Editing a minibinder against a Rhizobiaceae exoribonuclease-like protein

The target was the 3'-5' exoribonuclease Rv2179c-like domain-containing protein from Rhizobiaceae.

Target sequence: MVDGETTGTDPNGNALVQLSAVKFDLKTKSVQPYPQMFDRCLRMPQNRYFEESCRTNFWGKRPQIWNQIQTRAEDPQQVMKDFVQWVGFDNPAPVRFWAKPITFDWSFVASYLRQYDLPQPFHYRWAIDMNSFIRGLANDPTLESHYVGFQGEAHNALFDVLNQIDQVFKAVDKYGNH

Starting binder: MTLLEKLKGRVDEYEDMVKKYKQIIEDNKDDPDKKMTRQIATAMLLTSKHDLKIVEELIKQVKEAEATGKPLQ

Computed backbone of the complex, before any changes:
Amino acid sequence: MVDGETTGTDPNGNALVQLSAVKFDLKTKSVQPYPQMFDRCLRMPQNRYFEESCRTNFWGKRPQIWNQIQTRAEDPQQVMKDFVQWVGFDNPAPVRFWAKPITFDWSFVASYLRQYDLPQPFHYRWAIDMNSFIRGLANDPTLESHYVGFQGEAHNALFDVLNQIDQVFKAVDKYGNH
Amino acid sequence: MTLLEKLKGRVDEYEDMVKKYKQIIEDNKDDPDKKMTRQIATAMLLTSKHDLKIVEELIKQVKEAEATGKPLQ
């Protein structure tokens, strides 16, 4: 499961400022624990920019989260190199990119891999949209997922990843035994 | 606000997060239906502790730079 925080919705122009990912297993309903979780913050590359509505209407309303991100921001190329190594290429079982929605997080990650001439460790045909997976389980193409569990760090990418995995596990329990 | 004052505010934020996630783990320790809640809270606890160490190191560097008149790296 992958989640990114960004400076807008344009994966070619806007910046990725936090990248978090957790490996999980649907059969065992388990997550790989910390420190095997990926959770990194990125400085904005000079060629990337804020969308103004994102600056004012999103991050401007969340100064604590923004300041935490900026305090631990690293070189974006090094973060993406470490992400590719963290995913790995020769896994005994295939590692699949999951996101909510897949088109957003996939496109930012793919754009950054291209910018830094890094290989894509995921196969694009096996990428999984979280809500589409849940809709398939429920046999309801209009179903909307919602946050479950405790109140935490909304819009913190690591918290959001873990919450999204919990939503998938709960959906498998609810719909997977029909 | 000075850089040092901002960083000390970051310490307080991470200390509050550590307290919050410790409490969530304790409140759910005996509930078999709360396994993911405990795993999420544990992950957030450990990352908050890691980030707290980063900020504490930055504070030491700022204090040293102010005491010596040398710029930060």

All structures and effects on binding described here were computed, not measured.

Round 1 made the edits A41F+A43F, and the predicted consequence was greatly weakened binding relative to the starting design, which served as the reference. On the binder's second helix, Ala41 had grazed the target's Phe150 and Ala43 had rested against its Met37. With the phenylalanines in place, no reliable complex could be modelled. The rings may have crowded the interface, although neither could be blamed individually.

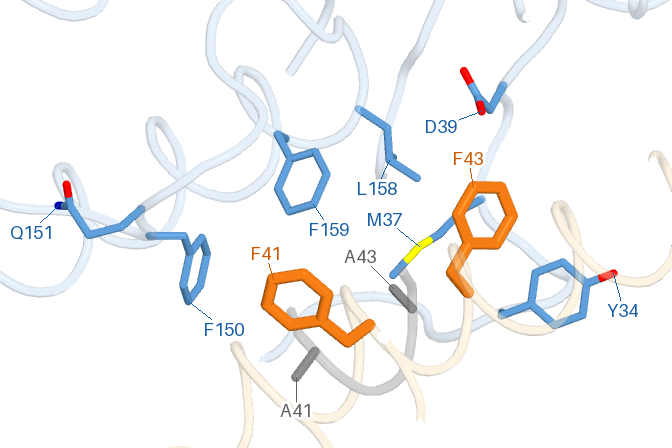
A41F+A43F near the target's Met37 and Phe150, with old side chains in gray, new ones in orange and target residues in blue. Only one of the repeated predictions is pictured each time, with dashes for its possible hydrogen bonds; a bond that most other predictions lack is treated as absent in the text.

Round 2 tested A43R. Taken alone, this variant was predicted to bind far less tightly than the reference. Again the model found no convincing way to dock the binder. Arginine is long and charged, probably a poor replacement for a methyl group tucked against the target's nonpolar Met37.

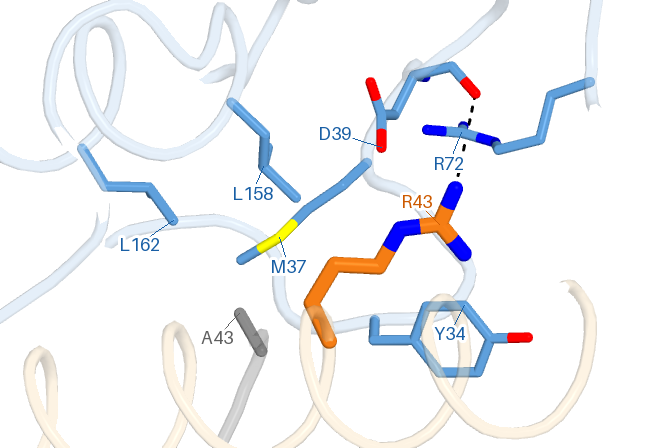
A43R with the target's Tyr34, Met37 and Leu162.

In round 3, I24W rendered the modelled binder much less sticky toward the target. Like the isoleucine before it, this first-helix tryptophan lay against the target's Phe150. However, the binder shifted, and its Met17 and Met44 lost touch with the target's Glu153. Accommodating the larger side chain apparently cost packing elsewhere.

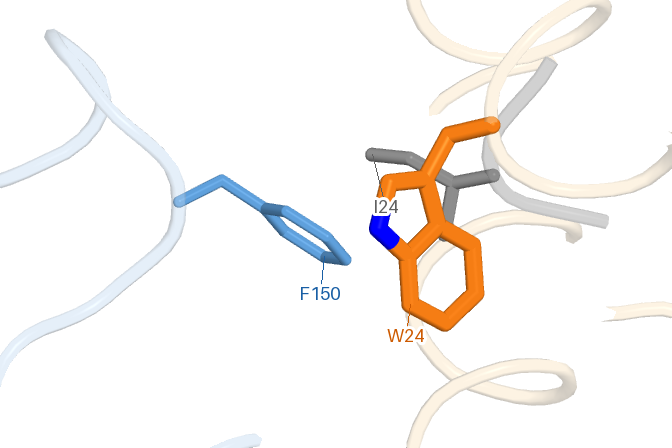
I24W beside the target's Phe150.

Round 4 introduced Y21H+L58M, which seemed to disfavor predicted complex formation relative to the reference. The binder's Tyr21 had lain against the target's Phe150 and Glu153, hydrogen bonding to the latter, whereas the shorter histidine only brushed Glu153. The binder's Ile24 also left Phe150. On the second helix, Met58 met the target's Thr71 more fully than leucine had. Losing the tyrosine was the likelier cause, but the edits were not separated.

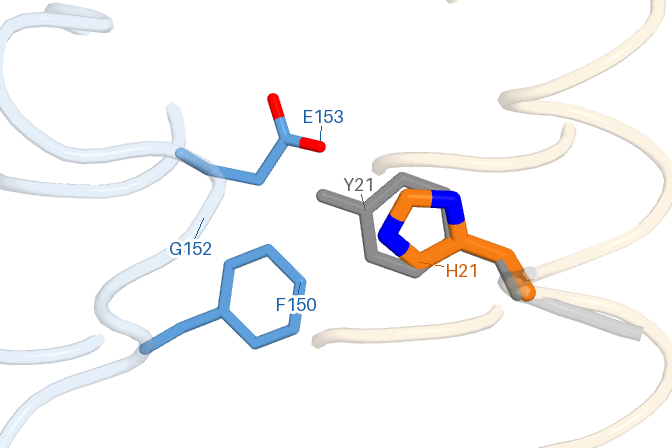
Y21H with the target's Phe150, Gly152 and Glu153.

Round 5 changed the binder's second helix with Q39H, and the outcome for predicted binding was a decline. Glutamine had scarcely reached the target's Val31, while histidine settled against it. That closer contact did not explain the result.

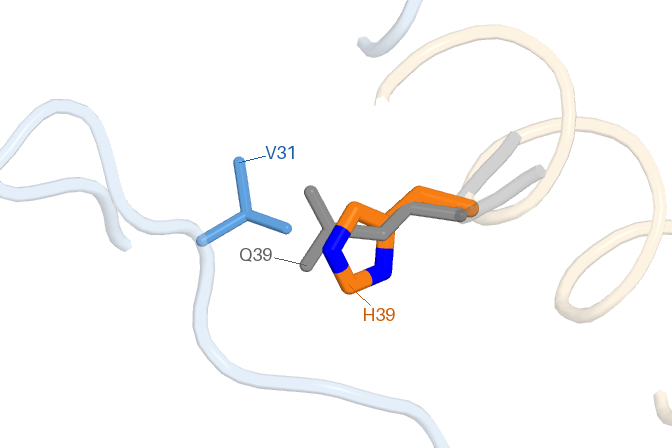
Q39H beside the target's Val31.

Round 6 combined A43N+L46A, with the predicted consequence of sharply weakened binding. The binder's Ala43 and Leu46 had covered Met37 and Tyr34 in a target loop, and the variant had no dependable docked structure. Either placing a polar amide by the methionine or withdrawing nonpolar surface from the tyrosine could have been responsible.

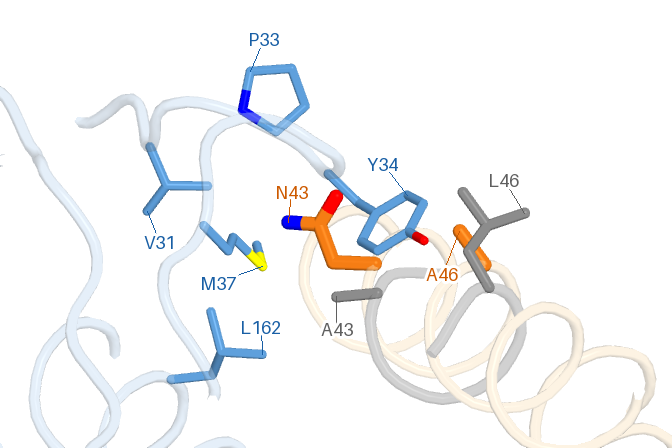
A43N+L46A near the target's Tyr34 and Met37.

Round 7 tested Y14F, a variant that, by prediction, might well bind more tightly than the reference. Both the old and new rings, on the binder's first helix, leaned on the target's Gln68. The tyrosine had shown no hydrogen bond to the target, so removing its hydroxyl may have spared the cost of stripping away water. This design became the reference.

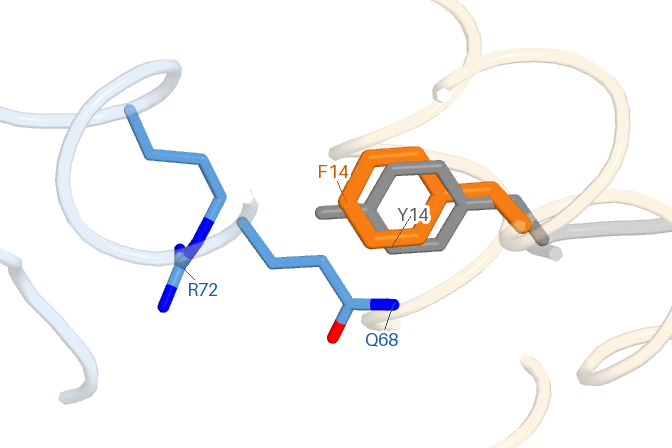
Y14F with the target's Gln68 and Arg72.

In round 8, A43G left the binder far less sticky in the prediction, with no trustworthy placement on the target. Glycine could not have crowded anything, but it removed the methyl group that met the target's Met37, and it tends to destabilize helices. Together with the earlier rounds, this suggested a snug site suited to alanine.

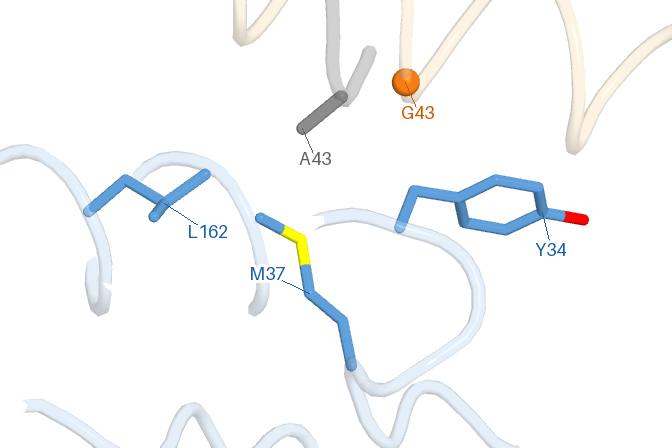
A43G with the target's Tyr34, Met37 and Leu162.

Round 9 brought E13S+M36R, which appeared in the model to disfavor complex formation. On the first helix, Glu13 had touched the target's Gln64 and hydrogen bonded to Gln68; serine hydrogen bonded to both. On the second, Met36 had contacted the target's Ile165 and Asp166; arginine traded Ile165 for Phe169 and formed salt bridges with Asp166 and Asp173. Meanwhile, the binder's Met44 lost the target's Glu153. The new polar interactions, which must compete with water, may not have repaid the lost packing.

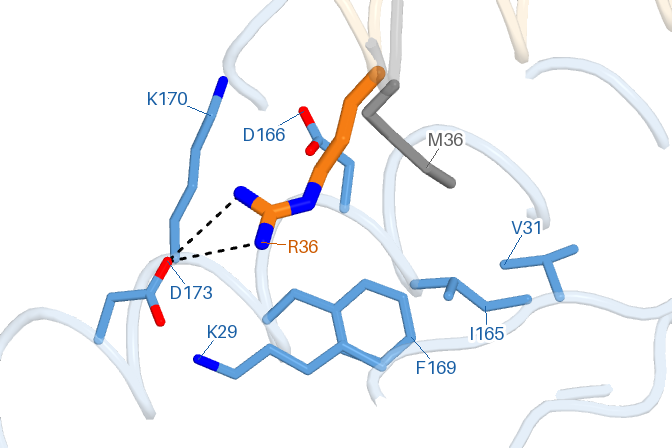
M36R among the target's Ile165, Asp166, Phe169 and Asp173.

Round 10 applied I40L to the second helix, and the result for predicted binding was a steep decline. Ile40 had nestled among the target's Phe150, Phe159 and Leu162. Leucine missed Phe159, and the binder's Met36 also lost the target's Ile165. Since these isomers differ in where they branch, this hydrophobic patch seemed sensitive to shape.

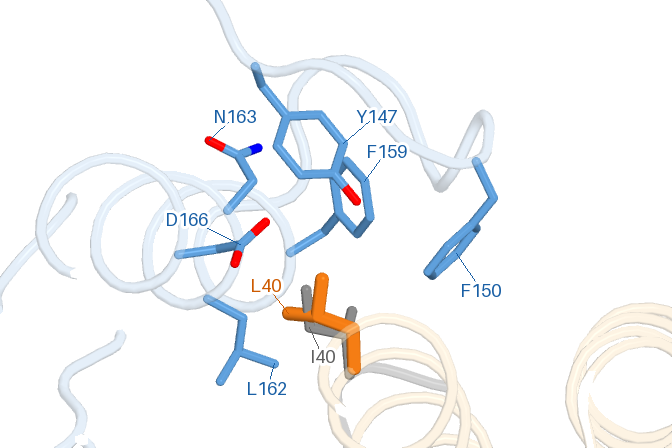
I40L among the target's Phe150, Phe159 and Leu162.

Round 11 made the edit K20M, and the computed consequence was much weaker binding. Lys20, on the binder's first helix, had formed a salt bridge with the target's Glu153, but uncharged methionine found no lasting partner. The binder's Tyr21 and Met44 also came away from Glu153, and the tyrosine's hydrogen bond went too. The lysine may have helped hold that glutamate in place.

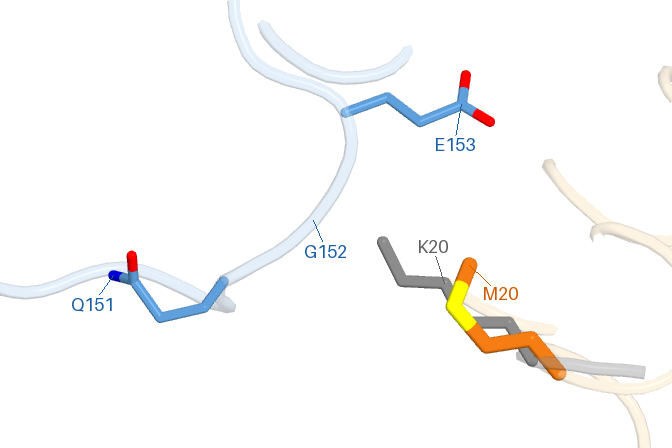
K20M near the target's Gly152 and Glu153.

Round 12 tested E13I, which on its own was predicted to bind far less tightly than the reference. Isoleucine lay against the target's Gln68 and Thr71, giving up the glutamate's contact with Gln64 and hydrogen bond to Gln68. The binder's Arg10 lost the target's Asn67, and its Tyr21 and Met44 lost Glu153. Branching close to the backbone may have changed how the helix sat.

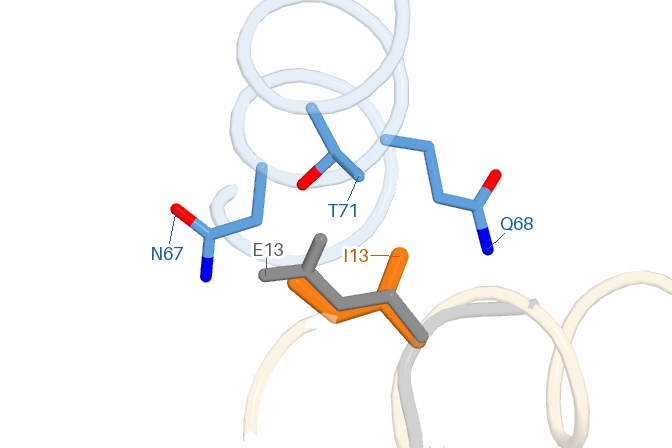
E13I with the target's Asn67, Gln68 and Thr71, the old binder laid onto the new pose.

In round 13, K20S made the modelled binder less sticky. Serine, like methionine, lost the salt bridge to the target's Glu153 and made no persistent contact. The drop was smaller this time and the neighboring contacts survived, but both results pointed to a benefit from positive charge here.

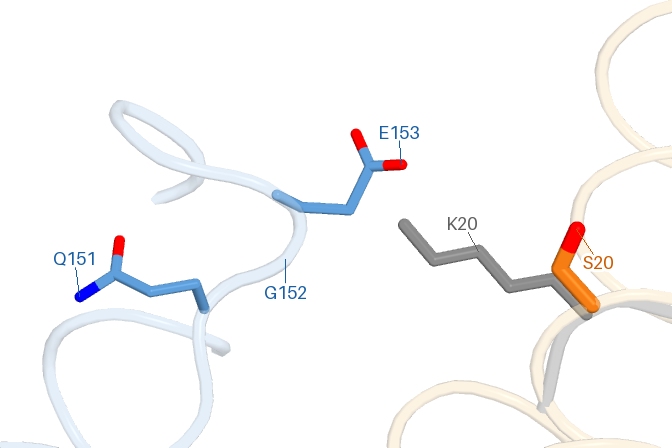
K20S near the target's Gly152 and Glu153.

Round 14 introduced R10V, which seemed to favor predicted complex formation relative to the reference. Valine, on the first helix, covered the same target residues as arginine had: Asn67, Gln68 and Thr71. Elsewhere, the binder's Lys20 gained a hydrogen bond to the backbone of the target's Gly152, and its Val55 came against Thr71. A compact, uncharged side chain perhaps let the helices seat better. The design carrying Y14F+R10V became the reference.

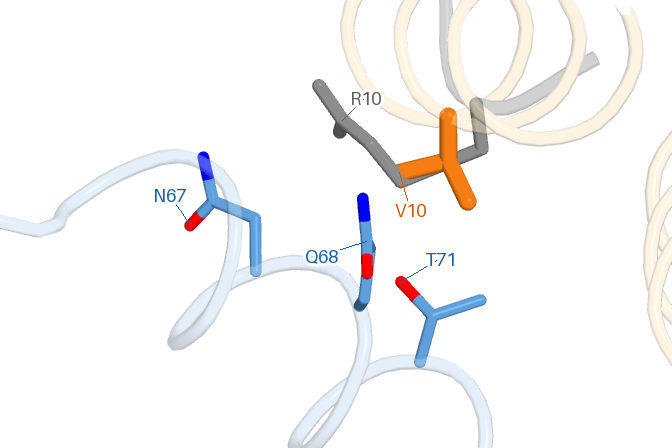
R10V with the target's Asn67, Gln68 and Thr71.

Round 15 changed the binder with E13L+T37V, and the outcome for predicted binding was essentially no change. Leu13 touched the target's Gln64 and Gln68 without the glutamate's hydrogen bond, while the backbone of the binder's Gly9 gained one to Gln64. Val37, on the second helix, met the target's Phe150 as the similarly shaped threonine had. Glutamate thus looked replaceable in this setting, although the edits might have offset each other. Neither was kept.

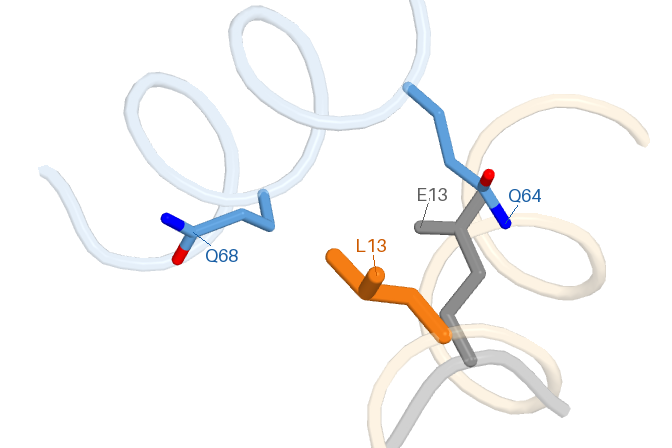
E13L with the target's Gln64 and Gln68.

Round 16 paired T47A+V55A on the second helix, with the predicted consequence of strengthened binding. Thr47 had contacted the target's Tyr34 and Leu158, and alanine kept only Tyr34. Ala55 just skimmed the target's Thr71, against which valine had rested. These reduced contacts did not explain the gain. Alanine's greater preference for helices might have, but neither edit was tested alone. Both were kept.

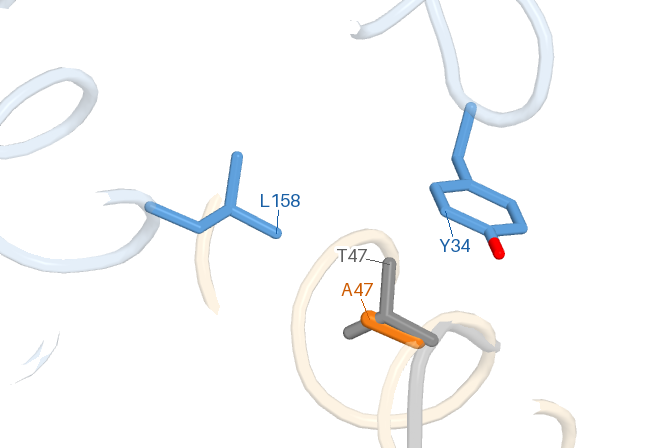
T47A with the target's Tyr34 and Leu158.

The best design overall carried R10V+Y14F+T47A+V55A. Its interface was modelled with confidence, and it was predicted to bind far better than the starting design.

Final binder: MTLLEKLKGVVDEFEDMVKKYKQIIEDNKDDPDKKMTRQIATAMLLASKHDLKIAEELIKQVKEAEATGKPLQ

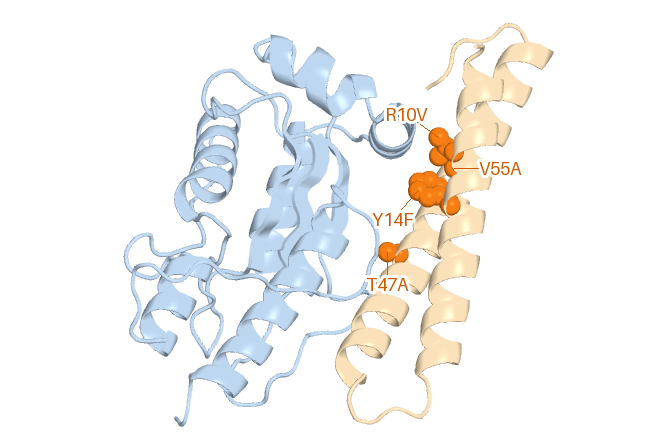
The whole final complex, with the target in pale blue, the binder in pale orange and side chains that differ from the start as orange spheres.

Overall, the predictions favored closely fitted nonpolar side chains on the binder's second helix, above all Ile40 among the target's Phe150, Phe159 and Leu162, and Ala43 against its Met37. The binder's Met36, Met44 and Leu46 extended that surface, though none was edited alone. On the first helix, they favored Ile24 against the target's Phe150, a positive Lys20 beside its Glu153 and, less certainly, Tyr21 hydrogen bonding to the same glutamate.

Along the target helix bearing Asn67, Gln68 and Thr71, the predictions preferred compact valine at binder position 10 and a ring without a hydroxyl at 14. Alanines at binder positions 47 and 55 were favored as a pair. The binder's Asp51 kept a salt bridge with the target's Arg72 while lying near the like-charged target Asp39, a balance that went untested.

The changes to avoid, according to the predictions, were replacing the binder's Ala43, reshaping Ile40, removing the charge at 20, and placing tryptophan at 24, isoleucine at 13 or histidine at 39. Additional contacts were no guarantee of progress, and preserving the network around the target's Phe150 and Glu153 appeared to matter more.